The starting design was a 92-residue helical minibinder that lay against its target, a bacterial Pleckstrin homology domain-containing protein, mainly through its second and third helices. None of these binders was made or tested, so every structure and binding effect is a prediction.

Target sequence: MSDVVYDNKGQLEQIQSGLIEGEQIIAVYDAIGAGTGFIGLTNRRIIVQDKSFVGKRFAITSIPYSKVSSVSVVSNKSWAGQFFSSGTIAITVGTHVYEVEFRGSDKAHTVHNLILSRAS

Starting design: HKSEKEIKYIKKFKKLLDKYYKKFSDLIENIGEYDPKELEKKFKEFERIWDRLGKKLNKLYEKGYIDFESQQELNIRYREKYVELRKKFKSQ

Backbone model:
């Protein structure tokens, strides 16, 4: 059936509905924070929910791996610094930066490595 | 057109979200009553509860109690309140 990793079935189904021929979903991760709402990784592209909301409209941006200039990760500490409460990746495409924040730090590192492996 | 049942699930989730928003807002207003170790535990609880709320919202969609548009609207409210509370924690 599917060994796709996903956090939110609705987000997975949204990405599934827009796949192109031969495209396979690797993972769909829900995000926290004010920026990107979720990120999808396929064998062809990175799919992000754009942080720009117009009304309550759902906007998706596709980033082919070949267009990624860099990807970085920052782990964010808890209030008192005793654990990592979140992790943020930054995906640079030309002059634009897409920030995606995840609960805990592990997912951010996983996504970072997945993007790096496909963008290089 | 939302069904009467879907409207009840939406209202129930909003009430739950508002309950926890108020709980942590009140905690932050009285932050001086806690030592740093206890505050770290409270921050960890806040993160855990918000994770649980997000998972509950996902389950409402998965079980068909709400449609995707409704889930998305609730998700916006959920994220706004999370970001607001997190800012207040970190400004202390």
């Amino acid at each position: 059936m599917s060994d796709v990793v996903y956090d939110n079935k609705g987000q997975l189904e949204q990405i599934q509905s827009g796949l192109i021929e031969g495209e396979q979903i690797i993972a769909v991760y829900d995000a926290i924070g004010a920026g990107t709402g979720f990120i999808g990784l396929t064998n062809r592209r990175i799919i992000v929910q754009d942080k720009s909301f117009v009304g309550k409209r759902f906007a998706i941006t596709s980033i082919p791996y070949s267009k990624v200039s860099s990807v970085s990760v920052v782990s964010n500490k808890s209030w008192a610094g005793q654990f990592f409460s979140s992790g943020t990746i930054a995906i640079t495409v030309g002059t634009h930066v897409y920030e995606v924040e995840f609960r805990g730090s592990d997912k951010a590192h996983t996504v970072h490595n997945l993007i790096l492996s496909r963008a290089s | 057109h939302k069904s009467e049942k879907e409207i009840k699930y939406i209202k129930k989730f909003k009430k739950l979200l508002d309950k926890y928003y108020k709980k942590f807002s009140d905690l932050i207003e009285n932050i001086g009553e806690y030592d740093p170790k206890e505050l770290e535990k409270k921050f960890k609880e806040f993160e855990r509860i918000w994770d649980r709320l997000g998972k509950k919202l996902n389950k409402l969609y998965e079980k068909g109690y709400i449609d995707f548009e409704s889930q998305q609207e609730l998700n916006i409210r959920y994220r706004e309140k999370y970001v607001e509370l997190r800012k207040k924690f970190k400004s202390q």

At one end, the binder's Leu39, Phe43 and Phe89 met the target's aromatic stretch from Trp79 to Phe83. In the middle, its Glu47 and Asp51 paired with target Arg103, and its Arg79 with target Asp30. At the other end, its Asn58, Tyr61, Glu62 and Phe68 covered target residues Asp7 to Gln14. Each step applied binder substitutions to the working design, meaning the best one so far, and was judged against it.

The first step combined K44E and N58D. Lys44 had rested on target Phe83, and Asn58 had hydrogen-bonded to target Asn8 and the Asp7 backbone. The predicted outcome was a loss of affinity. Glu44 found no steady partner, while Asp58 traded those bonds for one to the target's Lys9 backbone. Aspartate lacks asparagine's hydrogen-bond donor, which may have mattered, though either substitution could have been responsible.

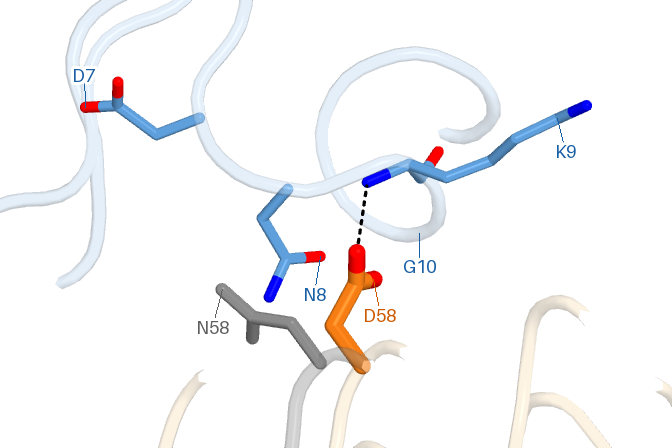
N58D beside target Asp7 to Gly10, with the old side chain gray, the new one orange and target residues blue. Here and below, any dashes link polar atoms that lie close in one sampled model; the text counts only contacts that most of the models share.

Next came D51W with F89Y. Asp51 had formed a salt bridge with target Arg103, and Phe89 had lain against target Trp79. In predicted binding, this was a long way backward. No reliable pose emerged. Replacing an acid with a bulky ring was a plausible cause, but its effect could not be separated from that of the tyrosine.

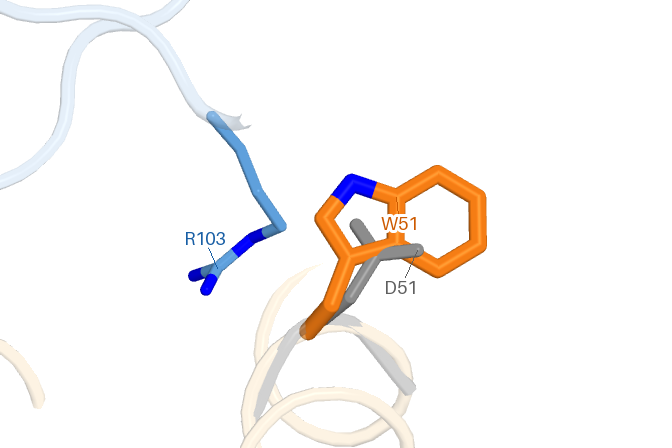
D51W near target Arg103, overlaid on the earlier pose.

F89M changed only the ring that touched target Trp79, at a position whose backbone also bonded to that residue. It was computed to be detrimental. Met89 lost Trp79 and settled on target Phe84, suggesting that a flexible chain suited the tryptophan less well than a flat ring.

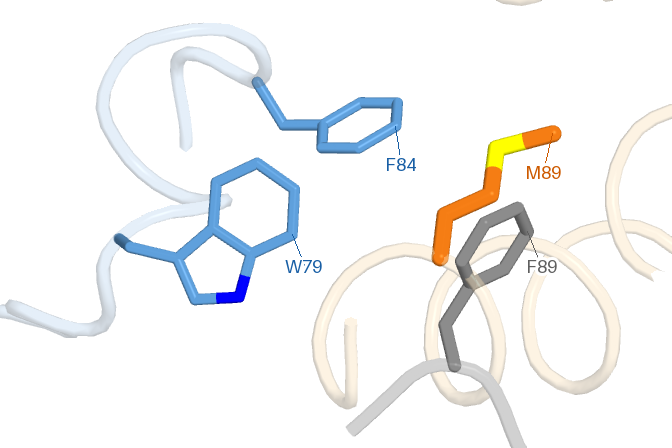
F89M with target Trp79 and Phe84.

Q72M replaced a third-helix glutamine that leaned on target Phe58. The prediction was a large loss of affinity. The complex had no dependable pose, and since methionine normally packs well against aromatics, the old contact did not explain why.

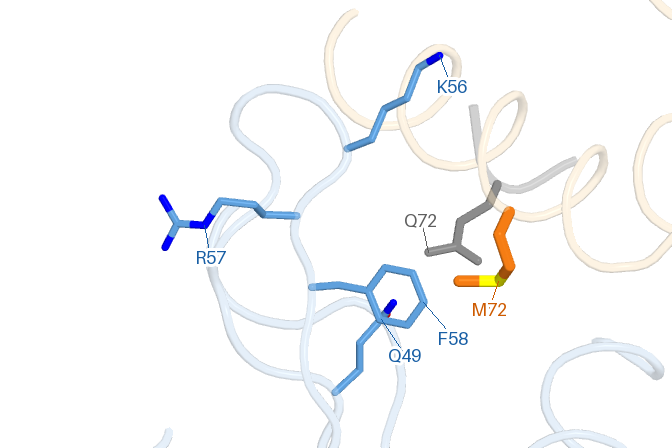
Q72M near target Gln49, Lys56, Arg57 and Phe58.

Q71N shortened the neighboring glutamine, which only grazed target Asn8 and Gly10. In modelled binding it was an improvement, and it became the working design. Asn71 hydrogen-bonded to target Asn8, and binder Glu62 gained a bond to target Tyr6. The shorter side chain probably held its amide at a better distance from this loop.

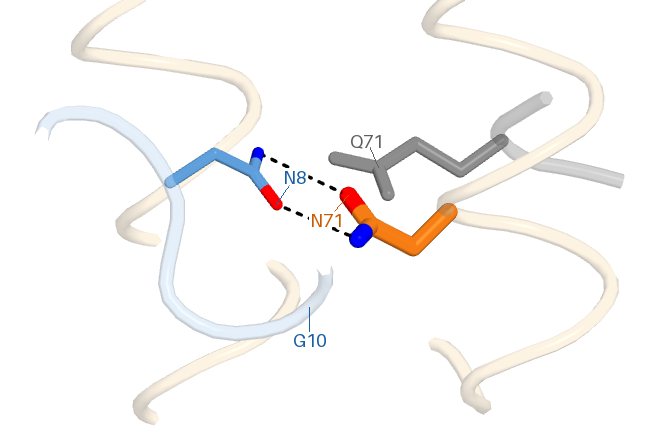
Q71N with target Asn8 and Gly10.

R79V removed the arginine that paired with target Asp30 and bonded to the target backbone at Ala31 and Gly37. It was predicted to be very detrimental. Val79 touched only target Ile32, presumably because a short hydrocarbon offered neither the reach nor the charge and donors that this site used.

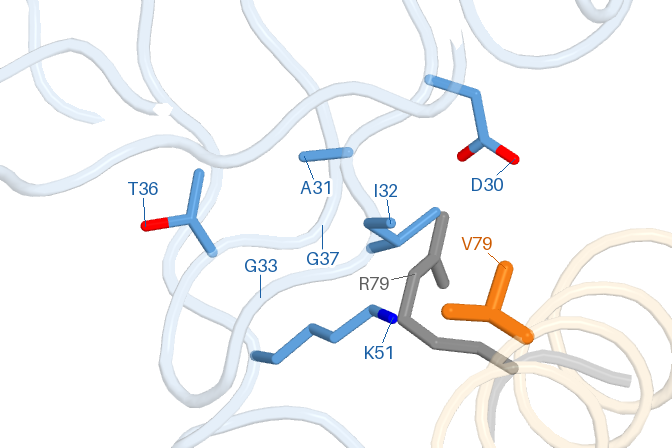
R79V among target Asp30, Ala31, Ile32, Gly37 and Lys51.

N71H put a ring in place of the asparagine bonded to target Asn8. Computed affinity fell sharply. No convincing pose remained. Together with the glutamine result, this suggested that the position favored a compact amide over larger polar groups.

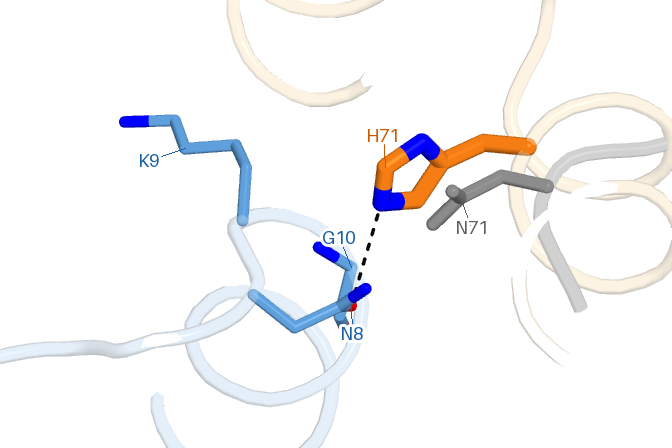
N71H beside target Asn8, Lys9 and Gly10.

N58L changed the second-helix asparagine that now sat on target Asn8 and bonded to the Lys9 backbone. For predicted binding it was a major setback. The binder could not be placed with confidence. Leucine is similar in size but has no side-chain hydrogen bonding, so it may have left the target's backbone covered and unsatisfied.

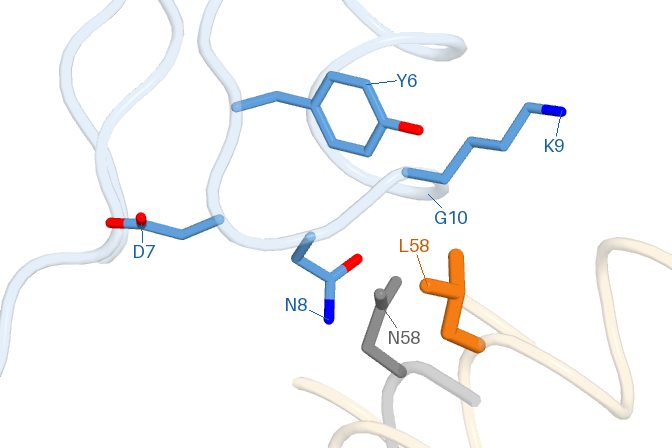
N58L against target Tyr6 to Gly10.

Y82K replaced a tyrosine lying against target Ile32 and Arg103. The modelled effect was detrimental. Lys82 formed a salt bridge with target Asp30 and touched Ile32 and Phe83, but the whole pose shifted. The new charge pair apparently did not make up for the broad ring, and a lysine may have been unwelcome near Arg103.

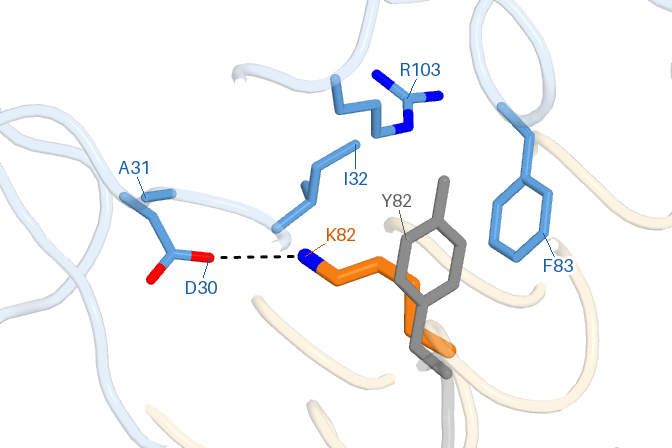
Y82K with target Asp30, Ile32, Phe83 and Arg103.

Another step paired N71H with I76F. Asn71 had bonded to target Asn8, while Ile76 had only brushed target Phe58. The predicted outcome was a large drop in affinity. There was no trustworthy pose, as with N71H alone, so all this showed about Phe76 was that it did not rescue the histidine.

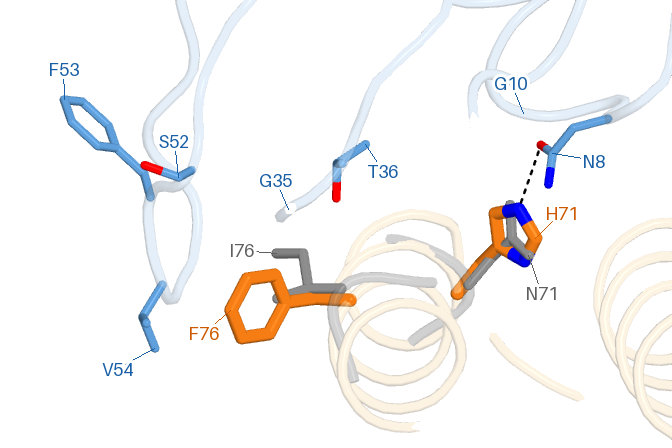
I76F and N71H with target Asn8, Gly10 and Ser52 to Val54.

Y61L and N75I came together. Tyr61 had covered target Lys9, Gly10 and Glu13 and hydrogen-bonded to that glutamate, whereas Asn75 had scarcely reached target Asn8. Computed binding was far behind the working design. The pose became uncertain. Both substitutions removed polar groups beside a polar surface, but neither could be singled out.

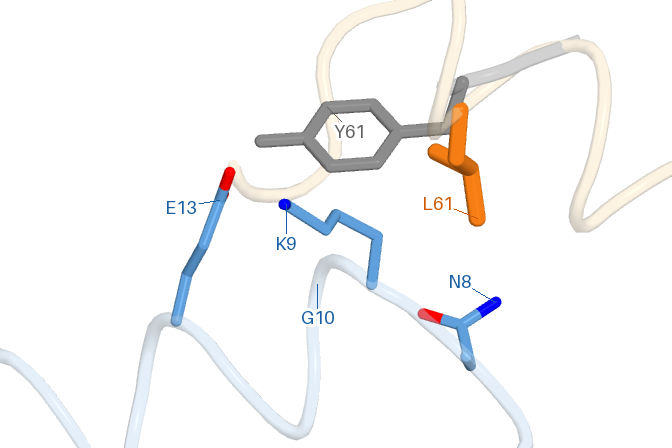
Y61L near target Asn8 to Gly10 and Glu13, overlaid on the earlier pose.

E62M replaced the glutamate that bonded to target Tyr6 and lay along Lys9. It was expected to be strongly detrimental. No reliable pose was found. Methionine kept the length, so the likely problem was losing a good hydrogen-bond acceptor and a negative charge beside the lysine.

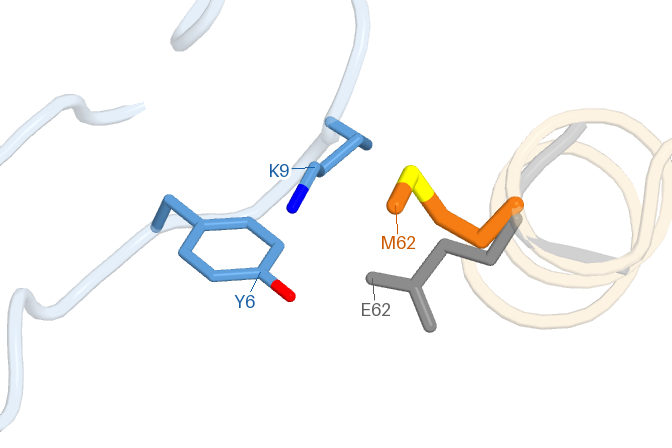
E62M near target Tyr6 and Lys9, overlaid on the earlier pose.

Y61D returned to the tyrosine spanning target Lys9, Gly10 and Glu13. The prediction was a steep loss of affinity, with no settled pose. Like leucine, aspartate lacked the ring and hydroxyl, which probably mattered here, and it may also have repelled Glu13.

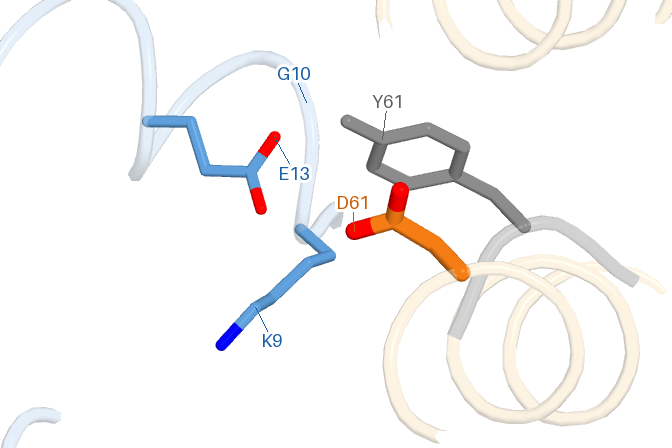
Y61D with target Lys9, Gly10 and Glu13.

F46L trimmed a second-helix residue that had no steady contact with the target. Predicted binding improved, and the variant became the working design. Leu46 made no steady contact either, but binder Phe24 and Ile28 now met target Phe84, and Leu39 met target Phe83. Binder Glu40 lost its bonds to target Ser78 and Ala80. The benefit looked indirect, perhaps because the smaller residue let the target's phenylalanines settle between the helices.

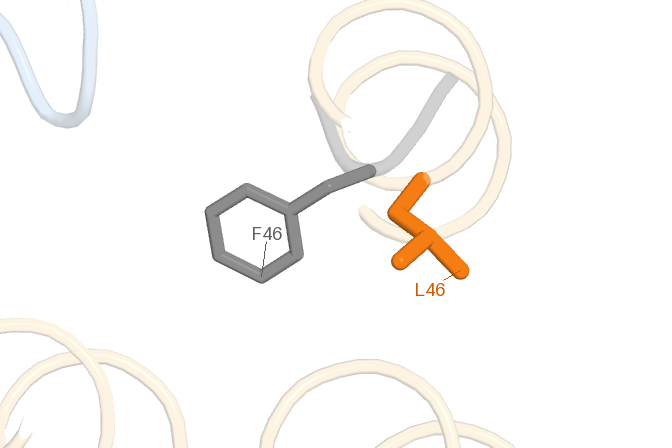
F46L, with the old binder overlaid on the new pose and no target residue close enough to draw.

E40K reversed the charge of a residue that by then merely rested on target Phe83. It was computed to be neutral and was not kept. Lys40 touched target Gln82 and Phe83, a contact that probably depended on the hydrocarbon stem more than the charged tip.

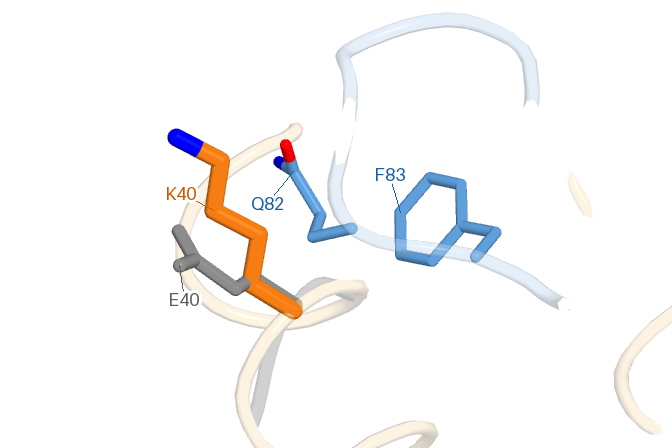
E40K with target Gln82 and Phe83.

P36D was then combined with E47D. Pro36 had no steady target partner, while Glu47 paired with target Arg103 and bonded to the Phe84 backbone. The predicted outcome was a gain of affinity, and both were carried forward. Asp36 only skimmed target Trp79. Asp47 kept the salt bridge and packed against target Gln82 and Phe83, and binder Leu46 and Trp50 also reached Phe83. The shorter acid may have made room for that ring, although neither substitution was tried alone.

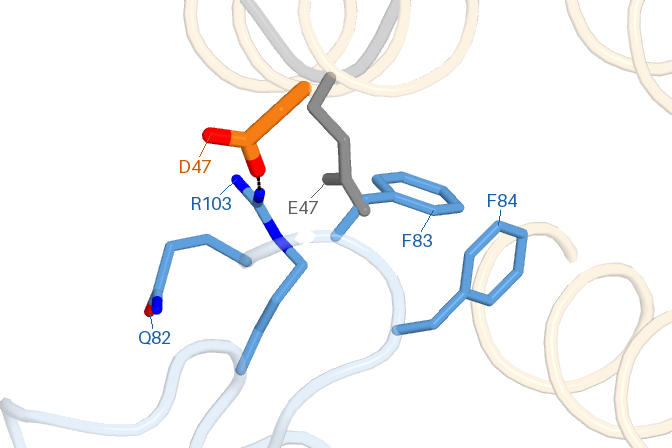
E47D with target Gln82, Phe83, Phe84 and Arg103.

F68I came with L85G. Phe68 had lain across target Gly10 and Gln14, and Leu85 against target Phe83. In modelled binding, the pair was a move backward. Ile68 reached only Gly10, and Gly85 had no steady contact. Both gave up packing surface, and glycine can destabilize a helix, so either could have contributed.

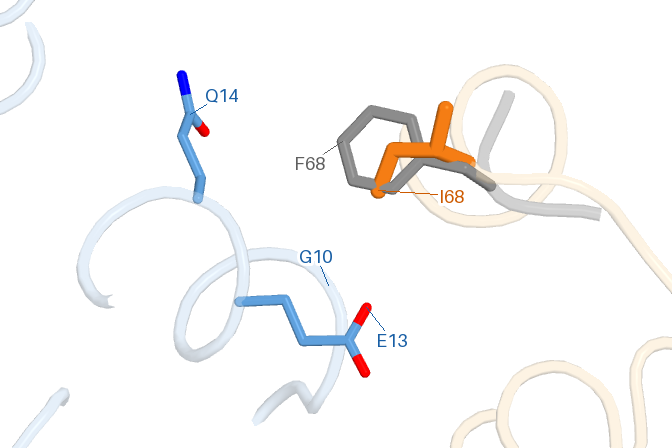
F68I with target Gly10, Glu13 and Gln14.

F68Y added a hydroxyl to the same ring over target Gly10 and Gln14. It was predicted to be detrimental. Tyr68 hardly touched either residue, and binder Asn71 and Asn75 lost their bonds to target Asn8 and Asp30. The hydroxyl may have kept the ring from lying close to the target helix.

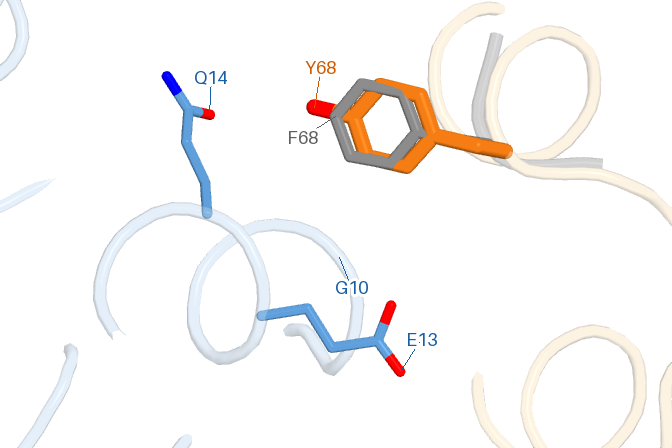
F68Y with target Gly10, Glu13 and Gln14.

The best design overall carried P36D, F46L, E47D and Q71N. It was predicted to bind far better than the start, with a confidently modelled interface.

Final design: HKSEKEIKYIKKFKKLLDKYYKKFSDLIENIGEYDDKELEKKFKELDRIWDRLGKKLNKLYEKGYIDFESNQELNIRYREKYVELRKKFKSQ

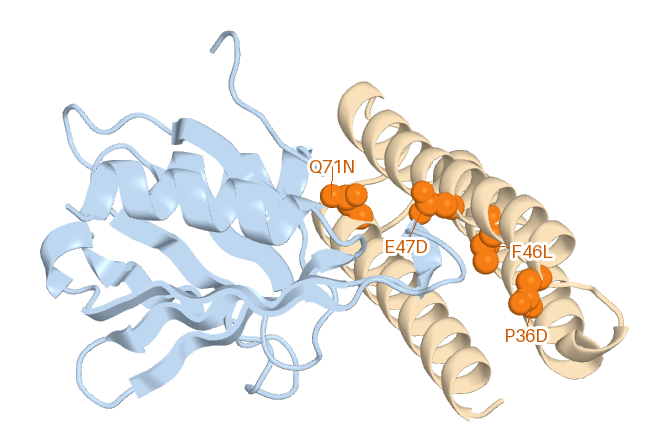
The final complex, with the target pale blue, the binder pale orange and side chains that differ from the start as orange spheres.

Against this target, the predictions favored close-fitting polar groups around its Tyr6 to Gln14 stretch: asparagine at binder positions 58 and 71, tyrosine at 61 and glutamate at 62, with an unmodified phenylalanine at 68. In the middle, they favored binder Arg79 facing target Asp30 and the nearby backbone, Tyr82 over target Ile32, and Gln72 left in place. The best model also had acids at binder positions 47 and 51 facing target Arg103, and binder Arg86 paired with target Glu101, though those charges were never removed singly.

Around the target's Trp79, Phe83 and Phe84, the predictions favored a roomy hydrophobic surface, with leucine at binder position 46 and phenylalanine at 89, while position 40 tolerated either charge. They argued against greasy replacements for the polar anchors, extra bulk at 71, and giving up the binder's aromatic rings at 61, 82 or 89.